# Exploring an antibody interface with a Streptomyces sensor kinase

The starting design is an antibody Fv modelled against a putative two-component sensor histidine kinase from Streptomyces, possibly just one domain of it. Every structure and outcome here reflects how a predictive model sees the interface, and none is a laboratory measurement.

Target sequence: MSASAPNVILRGGPTELADPHTRHVDDTESTLKLLIGNAYEHFEPTGQFVEHHGQHLRVFEWIRRTYVAE

Starting design: VH: EVQLVQSGAEVKKPGESLKISCKGSGYTNTFIRIGWVRQMPGKGLEWMGDIFPSDSDITYSEKFKVQVTISADKSISTAYLQWSSLKASDTAMYYCARMARPSSPDDDDDNDYWGQGTLVTVSS VL: DIVMTQTPLSLSVTPGQPASISCRSSQSVEDSYGDNLLHWYLQKPGQSPQLLIYKTSNRASGVPDRFSGSGSGTDFTLKISRVEAEDVGVYYCSQDNYEPITFGQGTKVEIK

In silico complex, binder last:
Amino acid sequence: MSASAPNVILRGGPTELADPHTRHVDDTESTLKLLIGNAYEHFEPTGQFVEHHGQHLRVFEWIRRTYVAE
Amino acid sequence: EVQLVQSGAEVKKPGESLKISCKGSGYTNTFIRIGWVRQMPGKGLEWMGDIFPSDSDITYSEKFKVQVTISADKSISTAYLQWSSLKASDTAMYYCARMARPSSPDDDDDNDYWGQGTLVTVSS
Amino acid sequence: DIVMTQTPLSLSVTPGQPASISCRSSQSVEDSYGDNLLHWYLQKPGQSPQLLIYKTSNRASGVPDRFSGSGSGTDFTLKISRVEAEDVGVYYCSQDNYEPITFGQGTKVEIK
């Protein structure tokens, strides 16, 4: 299956998230946890939307990091 | 105007159950994580945990994880803190808070908001 | 858990004089972006806590510019350039880079 079009944009969080900070999620009203390196980056949806390259994206805000044990 | 309104003070005996509430209103944004903070008499603040009501994503402090239950009913914009069996050591002020972290100085809706507190007294 | 240690625990200040409160974390509270997730709250008598400073040095909306924050590593400071009567209460530092969110013990500021 081909990649779905982005529907969210991530704000805050680690700079190593590639530019653009957009992605597709199945539920734009649920929290998102991303494993990056040895940590989970936690994002949650907001009520804000932005237009980005002609796409209507829900803004997600970074809230915290949790570490995976080594 | 954003408000968090908590249920009233409670006087209970050891072993009794209790559920206190935190009702939010005035939001322009319905995606609000609600936290619970304990303040024992004459003591500082302790984070107990939080909930994202939209998907019921709950985080507990390990200290409180087995002592309380955090829940929410998003249809009435209300978060709850619940004990199945109170102890005298549960006597404290309990705050709910919307702990928004401003992503920039221009984001007026991401201010920090606290309820008025619910005093819980547990004594025989 | 990250222990946040405040000094002093109590402070009596003549009106119009400066005040300074120190907060030390038991380990770094720096996130991967280089931000120190160290925040300051004020709890005025009989009131709920309110955010003053977030991410070390940023004033929350409505906070007077006589409040300033600084620090790096594990050592952080809140300064009040001229203490006013409305500034009395208990000041708490906190971190939220790690679960659980933790607070300092509080610093009670009084007018003498």
């Amino acid at each position: 299956m081909s990649a779905s079009a982005p529907n969210v944009i991530l704000r805050g969080g680690p700079t190593e998230l590639a530019d653009p900070h957009t992605r597709h999620v199945d539920d734009t009203e649920s929290t998102l946890k991303l494993l990056i390196g040895n940590a989970y980056e936690h994002f949650e949806p907001t009520g804000q939307f932005v237009e980005h390259h002609g796409q209507h994206l829900r803004v997600f805000e970074w809230i915290r990091r949790t570490y995976v044990a080594e | 105007e954003v408000q968090l309104v908590q249920s009233g003070a409670e006087v209970k005996k050891p072993g009794e159950s209790l559920k206190i509430s935190c009702k939010g209103s005035g939001y322009t944004n319905t995606f609000i994580r609600i936290g619970w903070v304990r303040q024992m008499p004459g003591k500082g603040l302790e984070w107990m945990g939080d909930i994202f009501p939209s998907d019921s994503d709950i985080t507990y402090s390990e200290k409180f994880k087995v002592q309380v239950t955090i829940s929410a009913d998003k249809s009435i914009s209300t978060a709850y803190l619940q004990w199945s069996s109170l102890k005298a050591s549960d006597t404290a002020m309990y705050y709910c808070a919307r702990m928004a972290r401003p992503s920039s100085p221009d984001d007026d809706d991401d201010n920090d908001y606290w309820g008025q507190g619910t005093l819980v007294t547990v004594s025989s | 858990d990250i222990v946040m240690t405040q000094t002093p625990l109590s402070l009596s200040v003549t009106p119009g004089q400066p005040a300074s409160i120190s907060c030390r974390s038991s380990q770094s509270v720096e996130d991967s972006y280089g931000d120190n997730l160290l925040h300051w709250y004020l709890q005025k008598p009989g009131q709920s806590p309110q955010l003053l400073i977030y991410k070390t040095s940023n004033r929350a909306s409505g906070v007077p510019d006589r409040f300033s924050g600084s620090g790096s590593g594990t050592d952080f400071t809140l300064k009040i350039s001229r203490v006013e009567a409305e500034d009395v209460g208990v000041y708490y530092c906190s971190q939220d880079n790690y679960e659980p969110i933790t607070f300092g013990q509080g610093t009670k500021v009084e007018i003498k």

Numbering runs sequentially along each chain. Binder residues are marked VH or VL, and unmarked residues belong to the target.

The Fv sits across several target strands and their neighboring loops. VH F31 and VH F52 lie against a patch around P45, while VH D55 hydrogen-bonds to T31. Salt bridges join VH R33 to E44, VH D57 to K33, and both VH D50 and VL E99 to R64. Elsewhere, VH R101 meets I63, and VL Y33 rests on G12 and G13.

## VL N to F at position 97

What does N to F at position 97, in CDR-L3, do? It is computed to be neutral, so the starting design remains the current lead.

The asparagine only grazes W62. Phenylalanine lies against P14 and W62, and its backbone hydrogen-bonds to that of R65. The added contacts do not explain why nothing is gained.

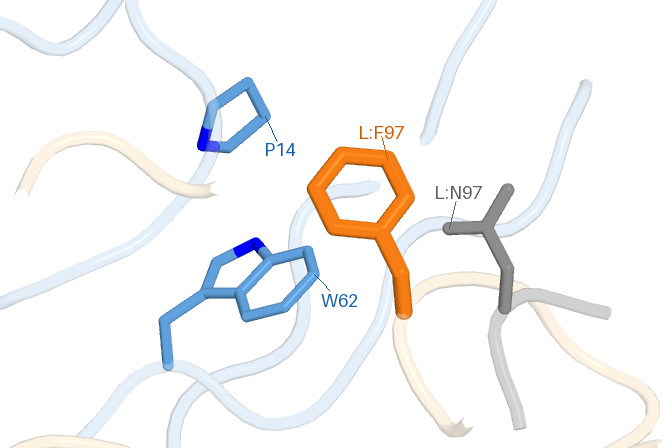
VL N to F at position 97, with the old side chain in gray, the new one in orange, and target P14 and W62 in blue. Each close-up shows one of several predicted models, with close polar atoms joined by dashes; some don't hold up in repeat predictions, and the text doesn't count them.

## VH S to H at position 54

How does S to H at position 54, in CDR-H2, fare? The prediction is essentially unchanged, and serine stays.

Serine hydrogen-bonds to the backbone of E29, in a target loop. Histidine also bonds to E29 and leans against it, probably exchanging one polar contact for another of similar worth.

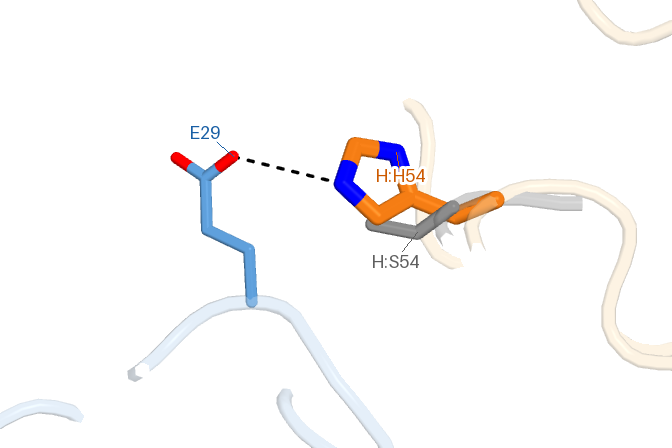
VH S to H at position 54, beside target E29.

## VH D to K at position 55

What follows when D to K at position 55 reverses a charge in CDR-H2? The result is a predicted loss, and the current lead stands.

Aspartate nestles against S30 and T31, hydrogen-bonding to the threonine's backbone and side chain. The mutant cannot be placed reliably on the target. Lysine's side chain is longer and cannot accept hydrogen bonds, so it probably fits this loop poorly.

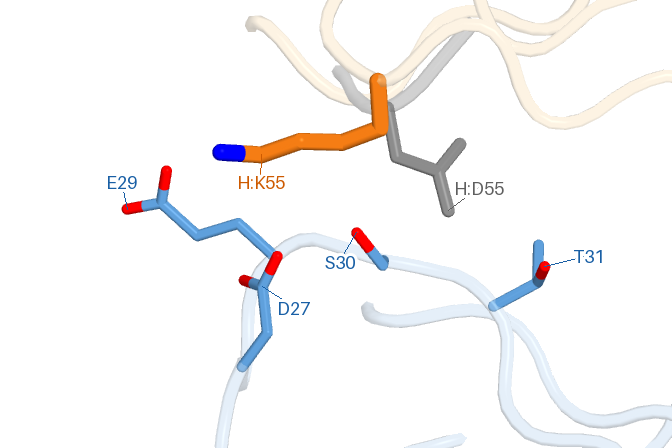
VH D to K at position 55, with target D27, E29, S30 and T31.

## VH D to N at position 57

Does D to N at position 57, which keeps the shape but removes the charge, make a difference? It is computed to be unfavorable and is not kept.

This CDR-H2 aspartate touches T31 and forms a salt bridge with K33. The mutant's placement is uncertain, but a neutral amide cannot make that bridge, which suggests that the charge matters.

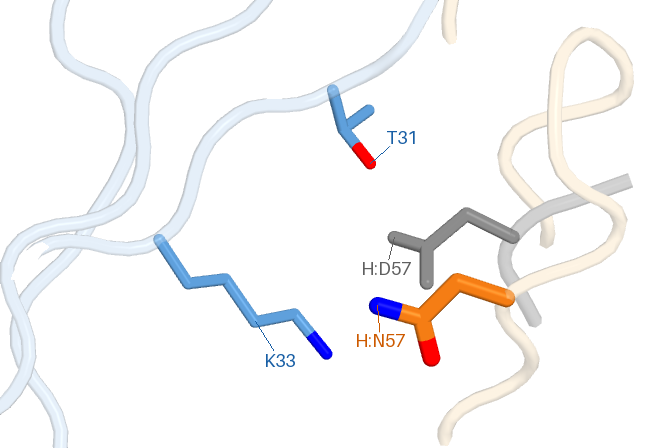
VH D to N at position 57, overlaid on the earlier design's pose with target T31 and K33.

## VL E to A at position 99

What comes of trimming a CDR-L3 side chain with E to A at position 99? It brings a predicted gain, and this mutant becomes the current lead.

Glutamate lies against R64 and forms a salt bridge with it, whereas alanine only brushes R64, R65 and T66. Elsewhere, VH R33 gains contact with I63, and VH S103 loses its hydrogen bond to E61. These contacts do not readily explain the gain. With VH D50 already paired to R64, the glutamate may cost more to accommodate than it returns.

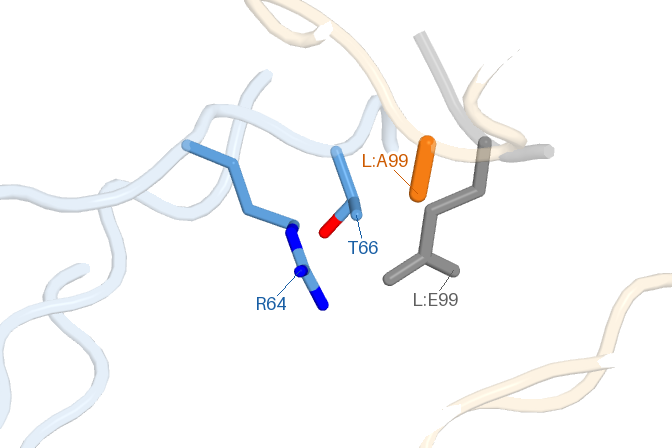
VL E to A at position 99, near target R64 and T66.

## VL T to V at position 56

How does the design respond to T to V at position 56, in CDR-L2? The substitution is predicted to be neutral, and threonine is retained.

Neither residue has a lasting contact with the target, which may be why replacing a hydroxyl with a methyl matters little. Farther away, VL S32 meets G12, while VH R33 leaves I63.

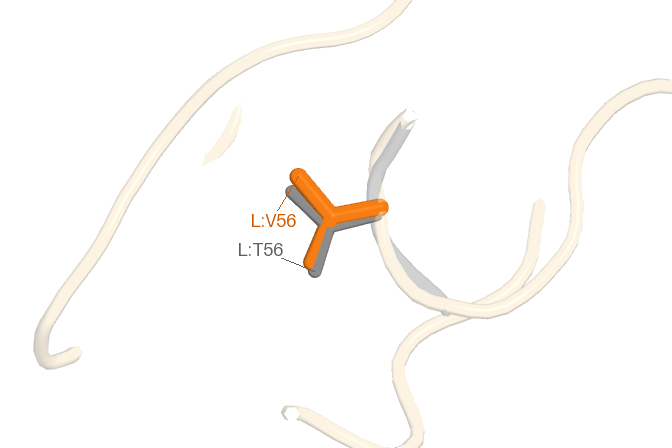
VL T to V at position 56, with the old binder overlaid on the new pose and no target residue close enough to draw.

## VH R to V at position 33

What about R to V at position 33, which puts a small hydrophobic residue in CDR-H1? This is a large predicted loss, so arginine stays.

Arginine forms a salt bridge with E44 and touches I63, although it also sits near the positive R64. No dependable arrangement emerges for the mutant. Pairing with E44 appears to be worth much more than relieving any repulsion from R64.

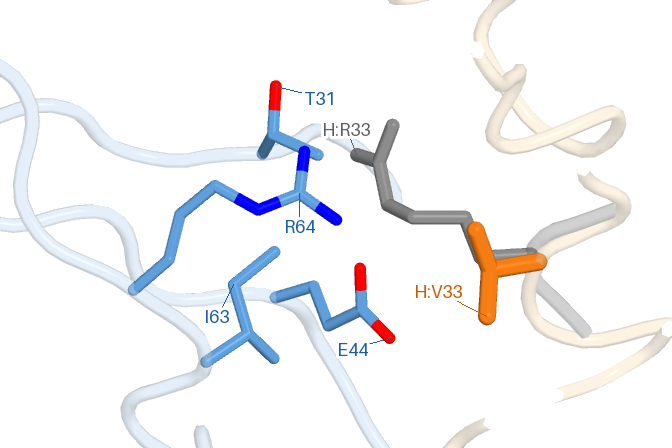
VH R to V at position 33, overlaid on the earlier design's pose with target T31, E44, I63 and R64.

## VH D to E at position 55

Where does D to E at position 55, with the same charge on a longer side chain, leave the design? It is computed to be unfavorable, and aspartate remains.

The close fit of aspartate to S30 and T31 gives way to an uncertain model of the complex. Together with the lysine mutant, this suggests that negative charge is not enough: bonding to T31 probably requires aspartate's short reach.

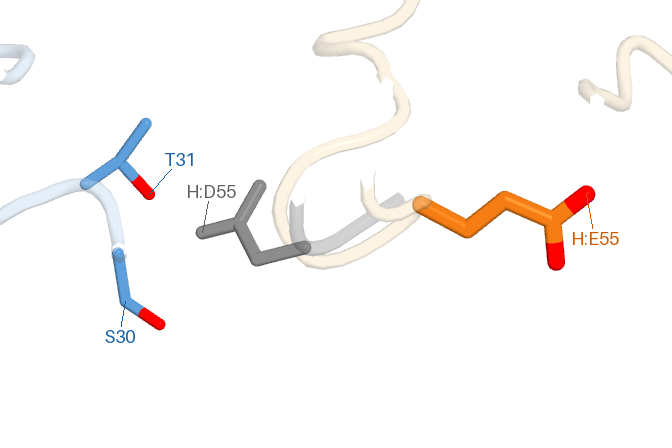
VH D to E at position 55, overlaid on the earlier design's pose with target S30 and T31.

## VL Y to W at position 98

What happens when Y to W at position 98 enlarges an aromatic side chain in CDR-L3? A large predicted gain follows, and tryptophan joins VL A99 in the current lead.

Tyrosine rests on R65 and Y67 and hydrogen-bonds to the latter. Tryptophan gives up that bond but spreads over A39, R65, T66 and Y67. In addition, VL Q27 now bonds to Y67, and the backbone of VL A99 to that of R65. The broader ring plausibly covers this strand surface better and helps seat the loop.

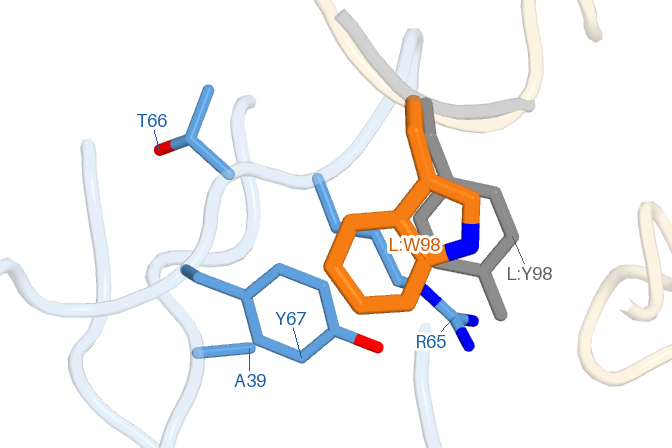
VL Y to W at position 98, with target A39, R65, T66 and Y67.

## VH F to Y at position 52

How much does the hydroxyl added by F to Y at position 52, in CDR-H2, matter? The substitution is computed to be strongly unfavorable and is set aside.

Phenylalanine covers T31, E44 and P45. Tyrosine trades P45 for I63 and hydrogen-bonds to E44, while VH R33 loses its salt bridge to that glutamate. The hydroxyl may be competing with the arginine, and new hydrogen bonds from VH D57 and VL Y33 apparently do not compensate.

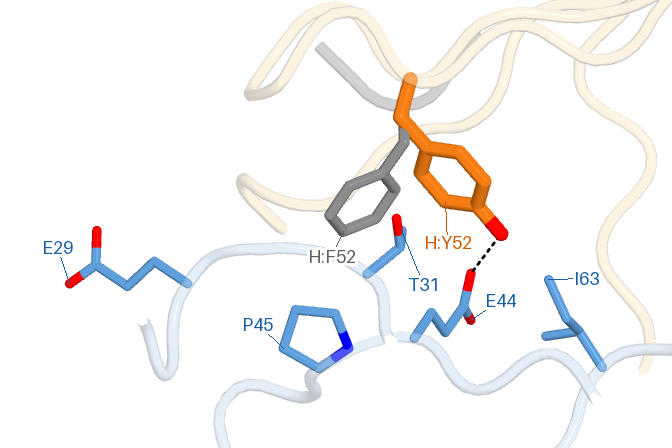
VH F to Y at position 52, among target E29, T31, E44, P45 and I63.

## VH S to N at position 103

What is the effect of S to N at position 103, in CDR-H3? It is computed to be favorable and is carried into the current lead.

Serine only skims E61 and W62, whereas asparagine settles against E61. Nearby, VH R101 gains a hydrogen bond to the P45 backbone, VH P105 meets T46 and Q48, and VH D107 is no longer close to the like-charged E61. Although VH R33 loses touch with I63, CDR-H3 as a whole seems better seated.

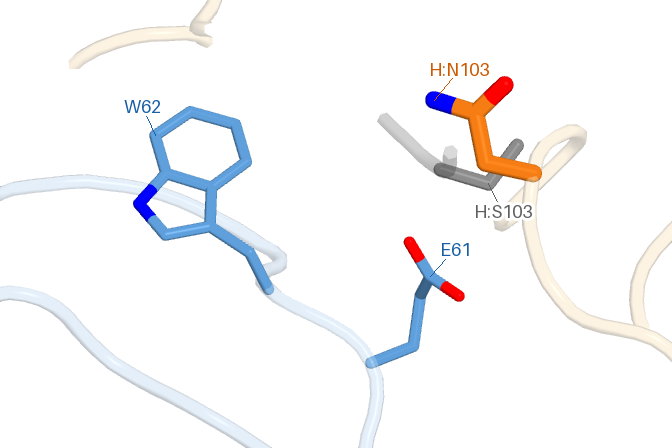
VH S to N at position 103, beside target E61 and W62.

## VL N to F at position 97, in the current lead

How does N to F at position 97 fare beside VL W98 and VL A99? This time it gives a predicted loss, and asparagine stays.

The asparagine now hydrogen-bonds to R65 through both backbone and side chain. Phenylalanine presses against W62 and R65 but keeps only the backbone bond. VH N103 also parts from E61, VL D31 from W62, and VL W98 from A39. A once neutral substitution probably becomes costly because the asparagine has acquired a role.

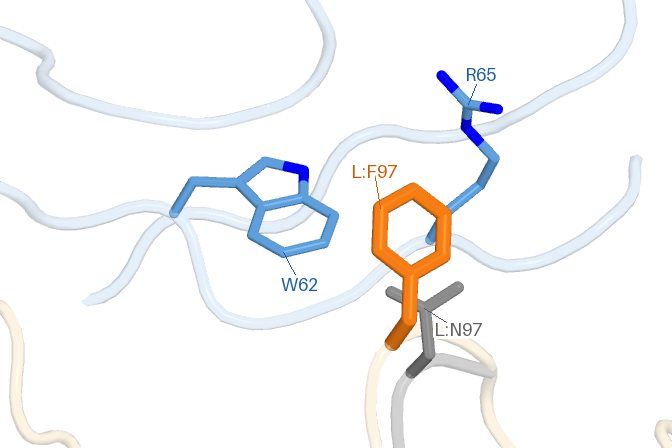
VL N to F at position 97, with target W62 and R65.

## VL W to E at position 98

What if W to E at position 98 places an acid near R65? The predicted loss is large, so tryptophan is kept.

Glutamate still touches R65 and Y67 but forms no salt bridge. Tryptophan's contacts with A39 and T66 disappear, as does the bond from VL Q27 to Y67. This site appears to reward broad aromatic coverage over complementary charge.

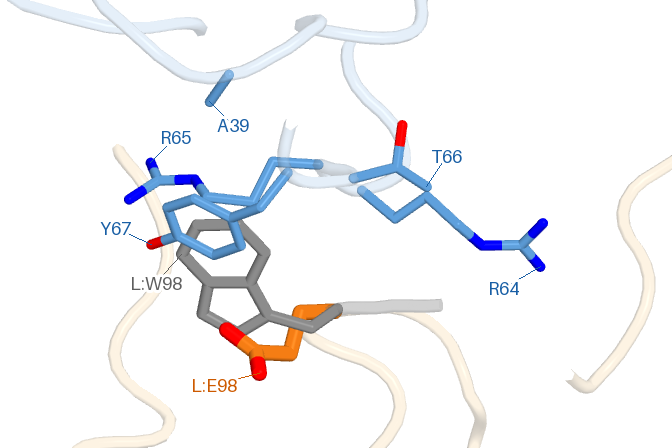
VL W to E at position 98, with target A39, R64, R65, T66 and Y67.

## VL D to L at position 31

How does a more hydrophobic CDR-L1, made by D to L at position 31, perform? It is computed to be strongly unfavorable, leaving the current lead unchanged.

Both residues lie against W62, so the local contact does not explain the result. In CDR-H3, VH R101 leaves I63 and pairs with E61, while VH P105 and VH D106 lose their packing against T46. The cost may therefore be indirect.

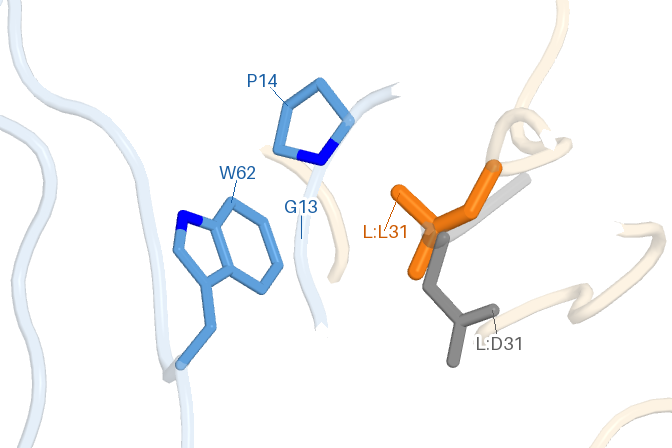
VL D to L at position 31, with the old binder overlaid on the new pose near target G13, P14 and W62.

## VL N to Y at position 97

What does N to Y at position 97, offering a ring with a polar tip, produce? The outcome is a large predicted loss, and the mutant is not adopted.

Like phenylalanine, tyrosine contacts W62 and R65 and retains the backbone bond to R65, but lacks asparagine's side-chain bond. VH R101 separates from I63, VH N103 from E61, and VL D31 from W62. A bulky ring here seems to unsettle neighboring loops in the current lead.

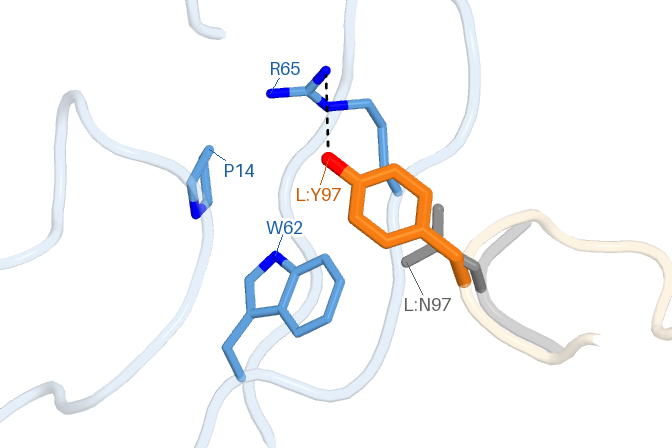
VL N to Y at position 97, near target P14, W62 and R65.

## The final design and what the target favors

The best design combines VL E to A at position 99, VL Y to W at position 98 and VH S to N at position 103. It shows a large predicted gain over the start, and its interface is modelled with confidence.

Final design: VH: EVQLVQSGAEVKKPGESLKISCKGSGYTNTFIRIGWVRQMPGKGLEWMGDIFPSDSDITYSEKFKVQVTISADKSISTAYLQWSSLKASDTAMYYCARMARPNSPDDDDDNDYWGQGTLVTVSS VL: DIVMTQTPLSLSVTPGQPASISCRSSQSVEDSYGDNLLHWYLQKPGQSPQLLIYKTSNRASGVPDRFSGSGSGTDFTLKISRVEAEDVGVYYCSQDNWAPITFGQGTKVEIK

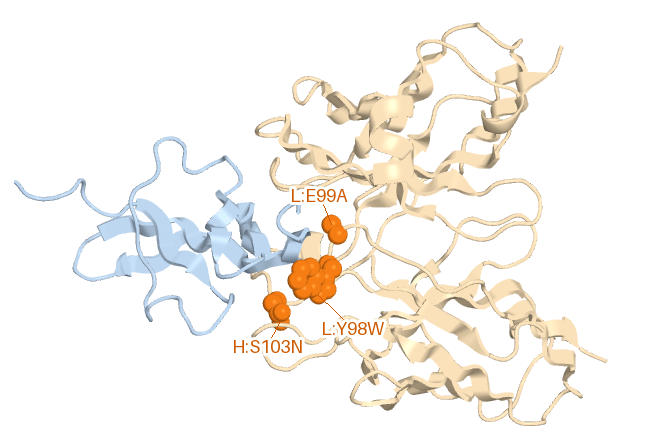
The whole final complex, with the target in pale blue, the binder in pale orange and side chains that differ from the start as orange spheres.

On the VH side, the predictions favor precise polar pairing: arginine at 33 for E44, a short aspartate at 55 for T31, and a charged aspartate at 57 for K33. Phenylalanines at VH 31 and 52 cover the P45 patch, and asparagine at VH 103 fits against E61.

On the VL side, they favor following the strand from R64 to Y67, with a hydrogen-bonding asparagine at 97, a broad tryptophan at 98 and a small alanine at 99. Aspartate is preferred to leucine at VL 31, beside W62.

They disfavor disturbing the VH charge pairs, lengthening VH 55, adding a hydroxyl at VH 52, placing glutamate at VL 98 or 99, and putting a ring at VL 97 once its asparagine bonds to R65.